A binder at this site on Kin of IRRE-like protein 3 had to cover valine-rich strands while accommodating loops that presented backbone polar groups and charged side chains. Every structure described here was computed, and every gain, loss or tie was an estimate rather than a measurement.

Target sequence: MFFFVDLPLVNLSVEPQPVLEGNLIKFHCSAKANPPVTLYRWAKGGSIIREVFGDTYEVIVDHSFFTEPVSCEVTNPLGSTNISRNVDVYFGPRMAAEPQSLQVDLASDAVFNCAWTGNPSLTIVWMKRGSGVVLSNENLLTLKSVRQEDAGKYVCRAVVPRVGAGEKEVSLTVNGKLCY

The starting binder, a 64-residue minibinder that met the target with two helices and their connecting loop: NEEEEEEEDEEEFEELLQIFIAMLKSAKKKKLNKKSFDKTFRLLIEMKGEEEFKRRFEELLRRQ

The two are predicted to dock like this:
Amino acid sequence: MFFFVDLPLVNLSVEPQPVLEGNLIKFHCSAKANPPVTLYRWAKGGSIIREVFGDTYEVIVDHSFFTEPVSCEVTNPLGSTNISRNVDVYFGPRMAAEPQSLQVDLASDAVFNCAWTGNPSLTIVWMKRGSGVVLSNENLLTLKSVRQEDAGKYVCRAVVPRVGAGEKEVSLTVNGKLCY
Amino acid sequence: NEEEEEEEDEEEFEELLQIFIAMLKSAKKKKLNKKSFDKTFRLLIEMKGEEEFKRRFEELLRRQ
Repeated sequence: MFFFVDLPLVNLSVEPQPVLEGNLIKFHCSAKANPPVTLYRWAKGGSIIREVFGDTYEVIVDHSFFTEPVSCEVTNPLGSTNISRNVDVYFGPRMAAEPQSLQVDLASDAVFNCAWTGNPSLTIVWMKRGSGVVLSNENLLTLKSVRQEDAGKYVCRAVVPRVGAGEKEVSLTVNGKLCY
Repeated sequence: NEEEEEEEDEEEFEELLQIFIAMLKSAKKKKLNKKSFDKTFRLLIEMKGEEEFKRRFEELLRRQ
């Protein structure tokens, strides 16, 4: 007769996925272990979730679950097995940092940065207010050697499919006049 | 609810399509990032499928 003992063999399931921010999600940590499991421990982004003790973790999801994995650590007398999963959370568009309006000298360069985030993947564009011209389709808008006519309001727009859209407006002020 | 979700999806598709057309028109004057442009195209296809995209794209071009 052979006695077989082993660290826990663990599976972590997450339902539903994808999930829109603000909805309930369920993690289930199933294990096969000999000797039997003695402890379940949950963490998110490295921080222990103290209020959860069993094989199930239910929570209202926010955007942070997209970047911070949830882990289940399963322990038996031989040791522990840890497993983690990210959640496919639909969210956004969300502005990580506000772009700043700029005041620059004539003939200088101006750079705007619009840091939109969202899931699923988003589209970002820059346009001057009142214009139909796309000046950039990236986070950065670079205006080289600005002229007085470049002054005005610029908008970065973001669209997150199936979730939403947003915009932010910044101003460019151009200093100086030509000397005689 | 499903009616609000369908209206939100339609508004987002229309906005993204207008942006895509604006990028196409602007490409003659401005150097735009090809990877980001291709990503926007793929998103439009993912939202409505190729046939619906083509129909809506041609309709909007005709109005402009």

Changes were made only in the binder. Each candidate was built from and compared with the working design, the best found up to that point.

The first candidate changed serine 36 to proline in the second helix, where the serine had hydrogen-bonded to the backbone of target Asn137. It ranked lower and was dropped. Proline still touched Asn137 but made no hydrogen bond, and its ring may have strained the helix.

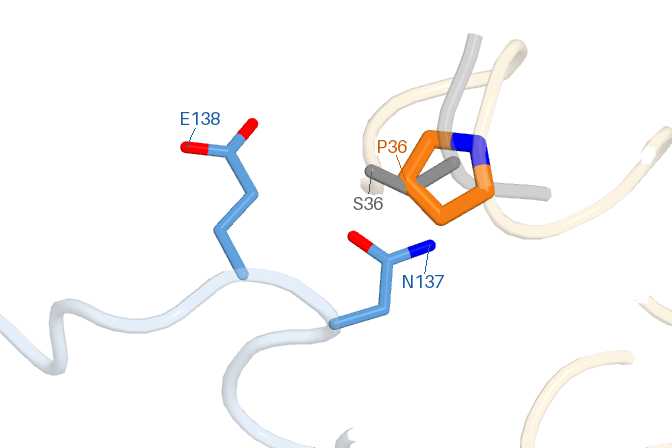
Serine 36 to proline near target Asn137 and Glu138, with the old side chain gray, the new one orange and target residues blue. Throughout, dashed lines are the polar contacts of just the one model drawn; the description keeps to bonds found in a majority of the models.

Isoleucine 19 to valine, in the first helix against target Val125, was combined with serine 36 to phenylalanine, at the Asn137 contact. The pair ranked far lower, with no reliable binding pose. Reduced coverage of Val125 or crowding near Asn137 could have been responsible.

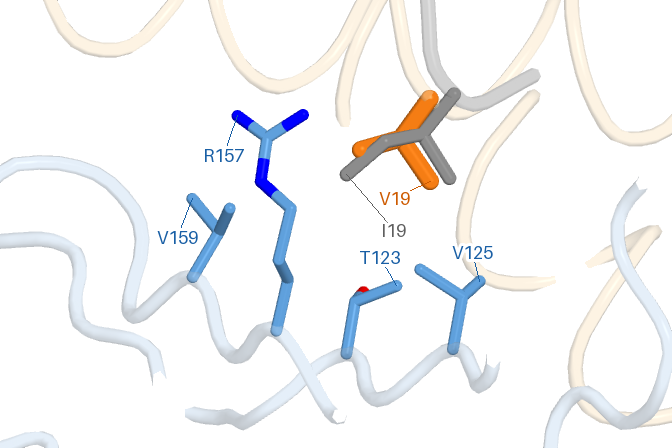
Isoleucine 19 to valine near target Thr123, Val125, Arg157 and Val159.

Next came aspartate 9 to serine and leucine 32 to phenylalanine. The aspartate had grazed target Arg162, while the loop leucine lay against target Val134, Ser136 and Asn137. This candidate ranked lower. Ser9 made no lasting contact and Phe32 kept the leucine's partners, but binder Met23 lost Val125 and binder Thr40 lost its packing against Thr123. The larger ring may have displaced the helices, although neither change was tested alone.

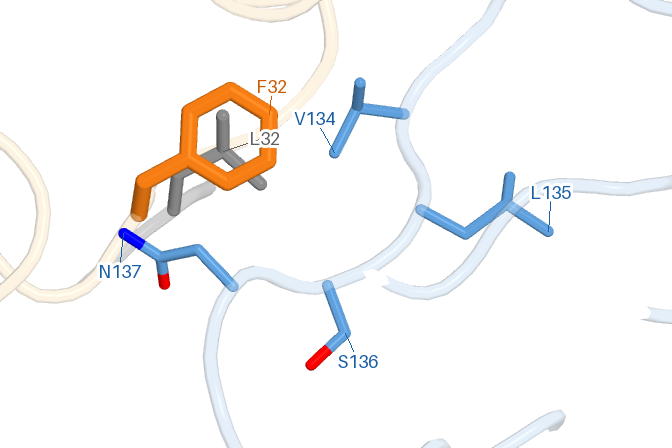
Leucine 32 to phenylalanine near target Val134, Leu135, Ser136 and Asn137.

Isoleucine 19 to leucine revisited the contact with target Val125. The ranking was essentially unchanged, so isoleucine stayed. Leucine also reached Val125, suggesting tolerance of different branching at the same size.

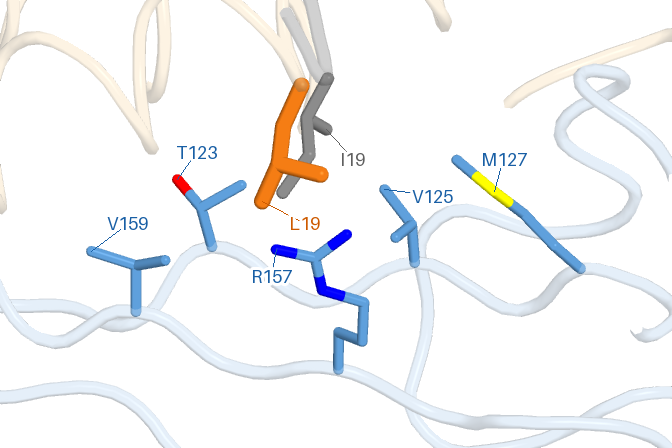
Isoleucine 19 to leucine near target Thr123, Val125, Met127, Arg157 and Val159.

Glutamate 8 to valine altered a first-helix residue with no persistent target contact. It ranked about level and was not retained. Valine likewise stayed off the interface, which probably explained the tie.

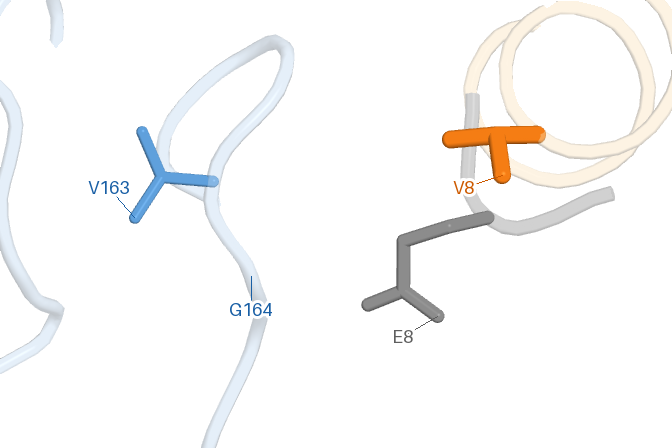
Glutamate 8 to valine, shown with target Val163 and Gly164.

Aspartate 9 to threonine, at the fringe of target Arg162, accompanied leucine 43 to phenylalanine, where the second helix met target Ser121 and Pro161. Again the ranking held, and the working design stood. Thr9 had no stable partner, and Phe43 exchanged Ser121 for Pro120 while keeping Pro161. Binder Glu12 gained Pro161 but lost a hydrogen bond to Gly164, so the effects may have cancelled.

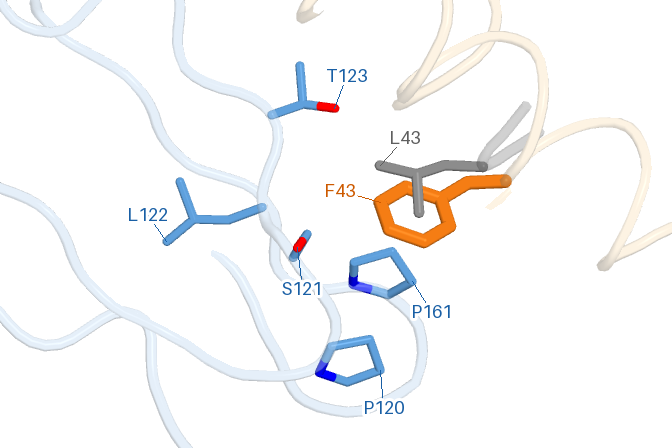
Leucine 43 to phenylalanine near target Pro120, Ser121, Leu122, Thr123 and Pro161.

Another candidate joined alanine 22 to serine with leucine 32 to alanine. The alanine had brushed target Met127, Gly132 and Val134, and the leucine had covered Val134, Ser136 and Asn137. A much lower ranking followed, and the binder could not be placed with confidence. Removing the leucine's nonpolar bulk was a plausible cause, though the serine could have contributed.

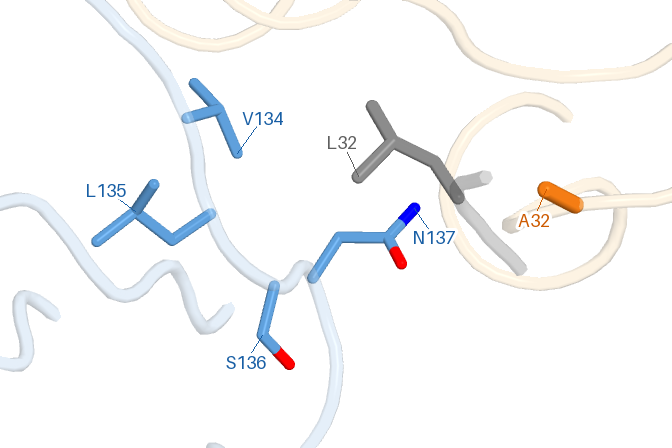
Leucine 32 to alanine, overlaid on the earlier design's pose, near target Val134, Leu135, Ser136 and Asn137.

Glutamate 8 to valine, away from the interface, returned with methionine 23 to phenylalanine, whose original side chain spanned target Val125, Val134 and Asn137. Together they ranked far lower and yielded no dependable pose. Because Val8 alone had been neutral, the likely cause was a rigid ring in a space that suited flexible methionine.

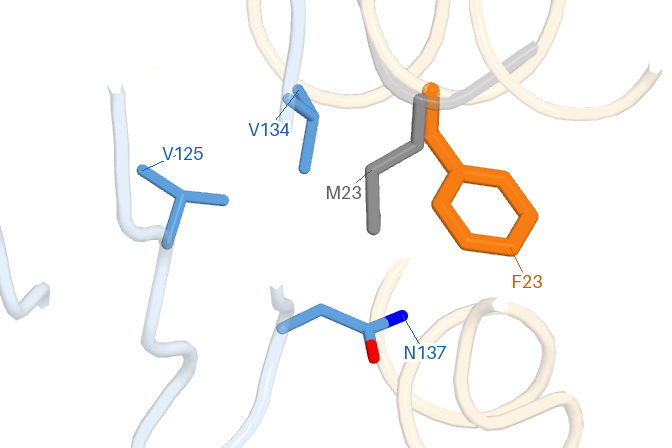
Methionine 23 to phenylalanine near target Val125, Val134 and Asn137.

Leucine 16 to arginine replaced a first-helix side chain resting on target Thr123 and Val159. This too ranked far lower, leaving the binding pose uncertain. A long, charged group was probably hard to bury against this largely nonpolar patch.

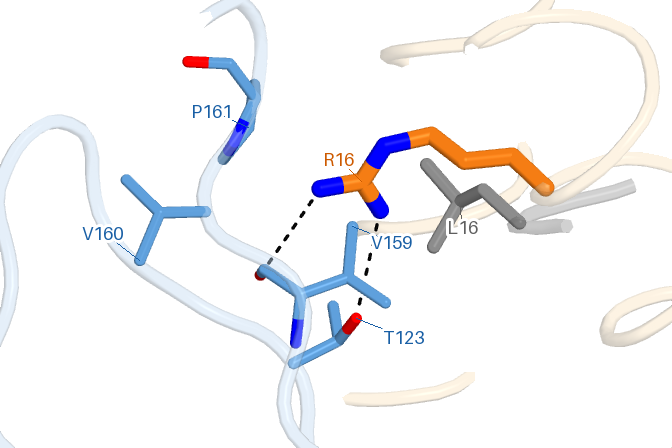
Leucine 16 to arginine near target Thr123, Val159, Val160 and Pro161.

Phenylalanine 37 to isoleucine affected a second-helix residue that only skimmed target Asn137. The candidate ranked higher and became the working design. Isoleucine remained just as peripheral, while binder Glu12 gained Pro161 and binder Thr40 lost packing against Thr123. These contacts did not clearly explain the gain.

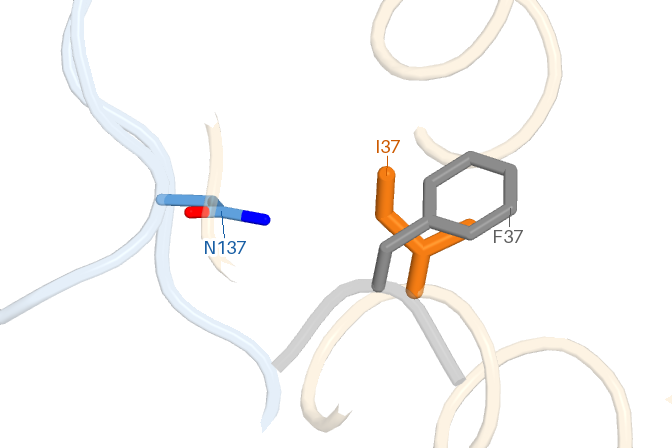
Phenylalanine 37 to isoleucine near target Asn137.

Lysine 30 to asparagine was then paired with serine 36 to lysine. The loop lysine had lightly touched target Val133, Val134 and Leu135, and the serine now only grazed Asn137. The pair ranked higher, and both changes were carried forward. Asn30 hydrogen-bonded to the Val134 backbone and lay against Leu135, while Lys36 contacted Asn137 and formed a salt bridge with Glu138. Either new polar interaction, or both, could have helped.

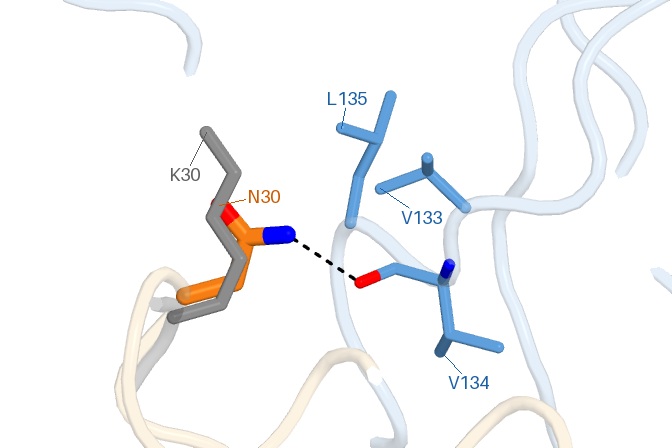
Lysine 30 to asparagine near target Val133, Val134 and Leu135.

Leucine 43 to lysine changed a residue then resting on target Pro161. It ranked neither higher nor lower and was set aside. Lysine kept Pro161 and hydrogen-bonded to Thr123 and the backbones of Ser121 and Leu122. The cost of stripping water from its charge may have offset those bonds.

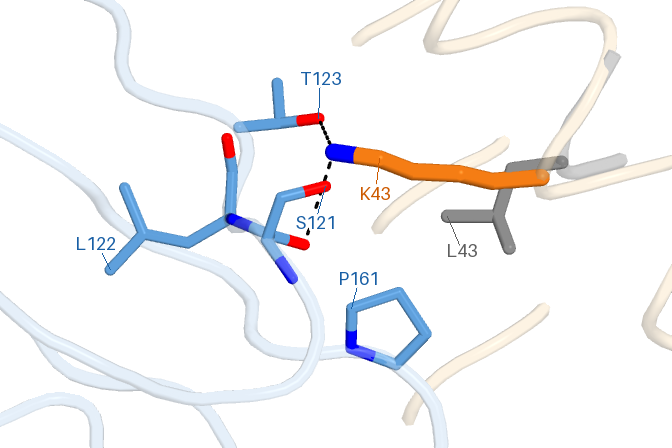
Leucine 43 to lysine near target Ser121, Leu122, Thr123 and Pro161.

Alanine 22 to asparagine, at the edge of target Met127, Gly132 and Val134, came with asparagine 33 to serine. The loop asparagine had hydrogen-bonded to target Glu138 and, through its own backbone, to Asn137. The ranking stayed about the same, and neither change was kept. Ser33 preserved the backbone bond but lost Glu138. Contact between Asn22 and Gly132, along with new contacts from binder Glu12, Lys39 and Met47, may have compensated.

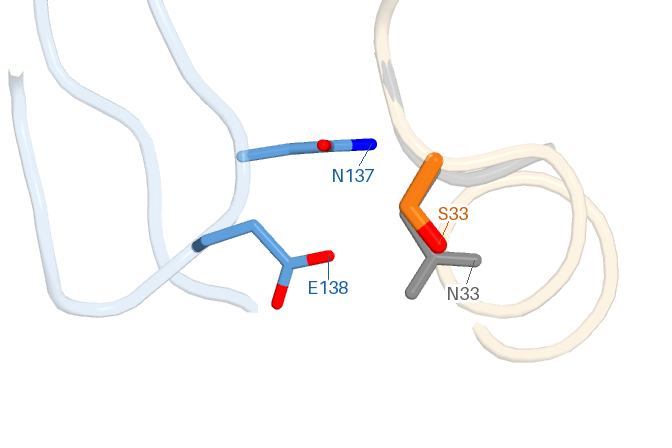
Asparagine 33 to serine near target Asn137 and Glu138.

Glutamate 15 to aspartate shortened the first-helix acid that paired with target Arg157. The result was a tie, and glutamate remained. Aspartate maintained the salt bridge, suggesting that either length could reach the arginine.

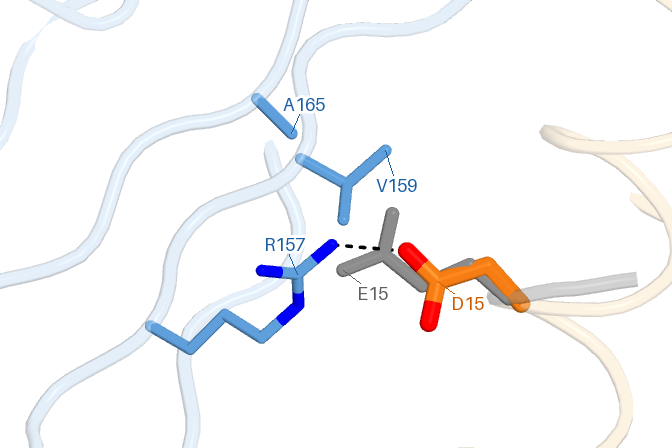
Glutamate 15 to aspartate near target Arg157, Val159 and Ala165.

Asparagine 33 to serine, at the Asn137 and Glu138 contacts, reappeared with methionine 47 to phenylalanine, a second-helix position only just reaching target Arg162. This combination ranked lower and was discarded. Phe47 lay against Pro161 and Arg162, but Ser33 again lost Glu138. That loss may have gone uncompensated here, though neither change was isolated.

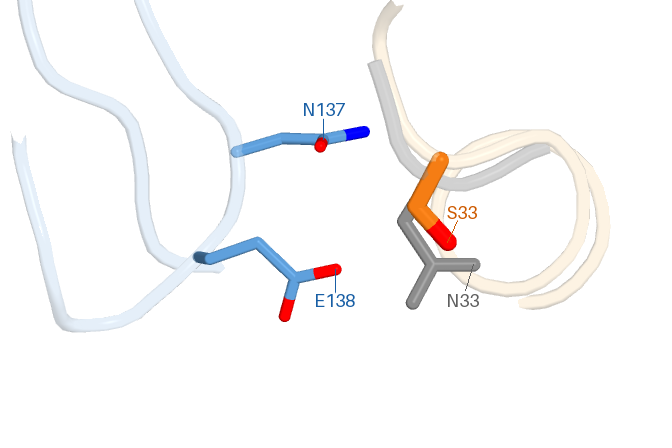
Asparagine 33 to serine, shown with target Asn137 and Glu138.

Methionine 47 to phenylalanine, beside target Arg162, was also combined with glutamate 12 to isoleucine. The first-helix glutamate had touched target Pro161 and hydrogen-bonded to the Arg162 backbone. The candidate ranked higher and replaced the working design. Ile12 settled against Val163 and Gly164, and Phe47 against Pro161 and Arg162, while binder Ile19 gained Arg157 and binder Lys39 gained Ser121. Broader nonpolar coverage plausibly outweighed the lost hydrogen bond, but neither change could be credited alone.

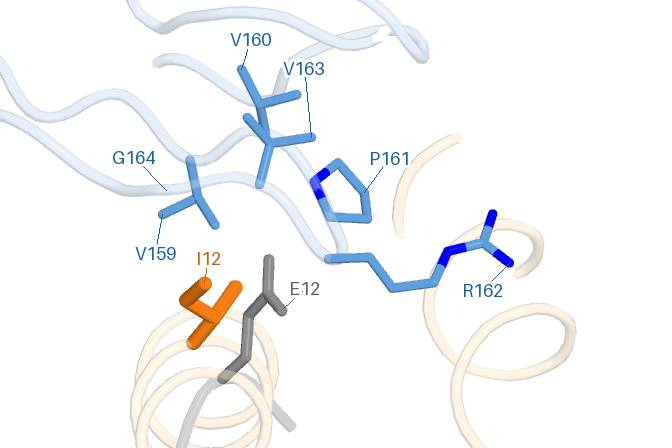
Glutamate 12 to isoleucine near target Val159, Val160, Pro161, Arg162, Val163 and Gly164.

This candidate was the best overall, ranking far higher than the start with a confidently predicted interface. It carried Ile12, Asn30, Lys36, Ile37 and Phe47.

Final sequence: NEEEEEEEDEEIFEELLQIFIAMLKSAKKNKLNKKKIDKTFRLLIEFKGEEEFKRRFEELLRRQ

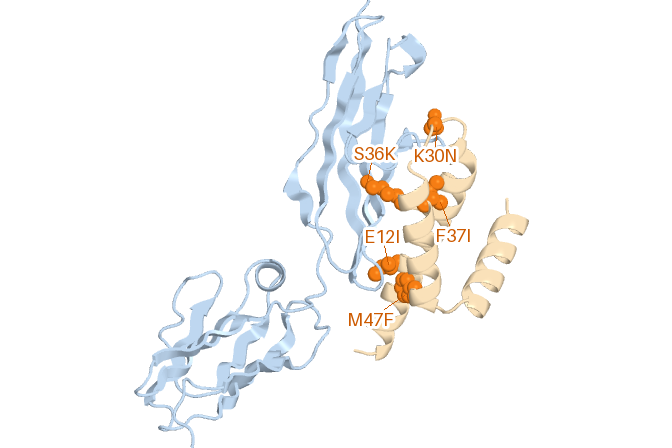
The final complex, with the target pale blue, the binder pale orange and side chains differing from the start as orange spheres.

The predictions favored a center of medium-sized nonpolar side chains: binder Leu16 on target Thr123 and Val159, isoleucine or leucine at 19 on Val125, and Met23 and Leu32 around Val134. Binder Ile12 and Phe47, favored as a pair, extended this coverage over target Pro161 to Gly164, while position 43 tolerated leucine, phenylalanine or lysine.

Around that center, the predictions favored matched polar partners: an acid at 15 for target Arg157, binder Ser26 and Asn30 for the Val134 backbone, binder Thr40 for Thr123, and binder Asn33 and Lys36 for Asn137 and Glu138. They disfavored arginine at 16, proline at 36 and probably phenylalanine at 23. On the weaker evidence of paired changes, they also argued against shrinking position 19, placing phenylalanine at 36, or making position 32 much smaller or bulkier.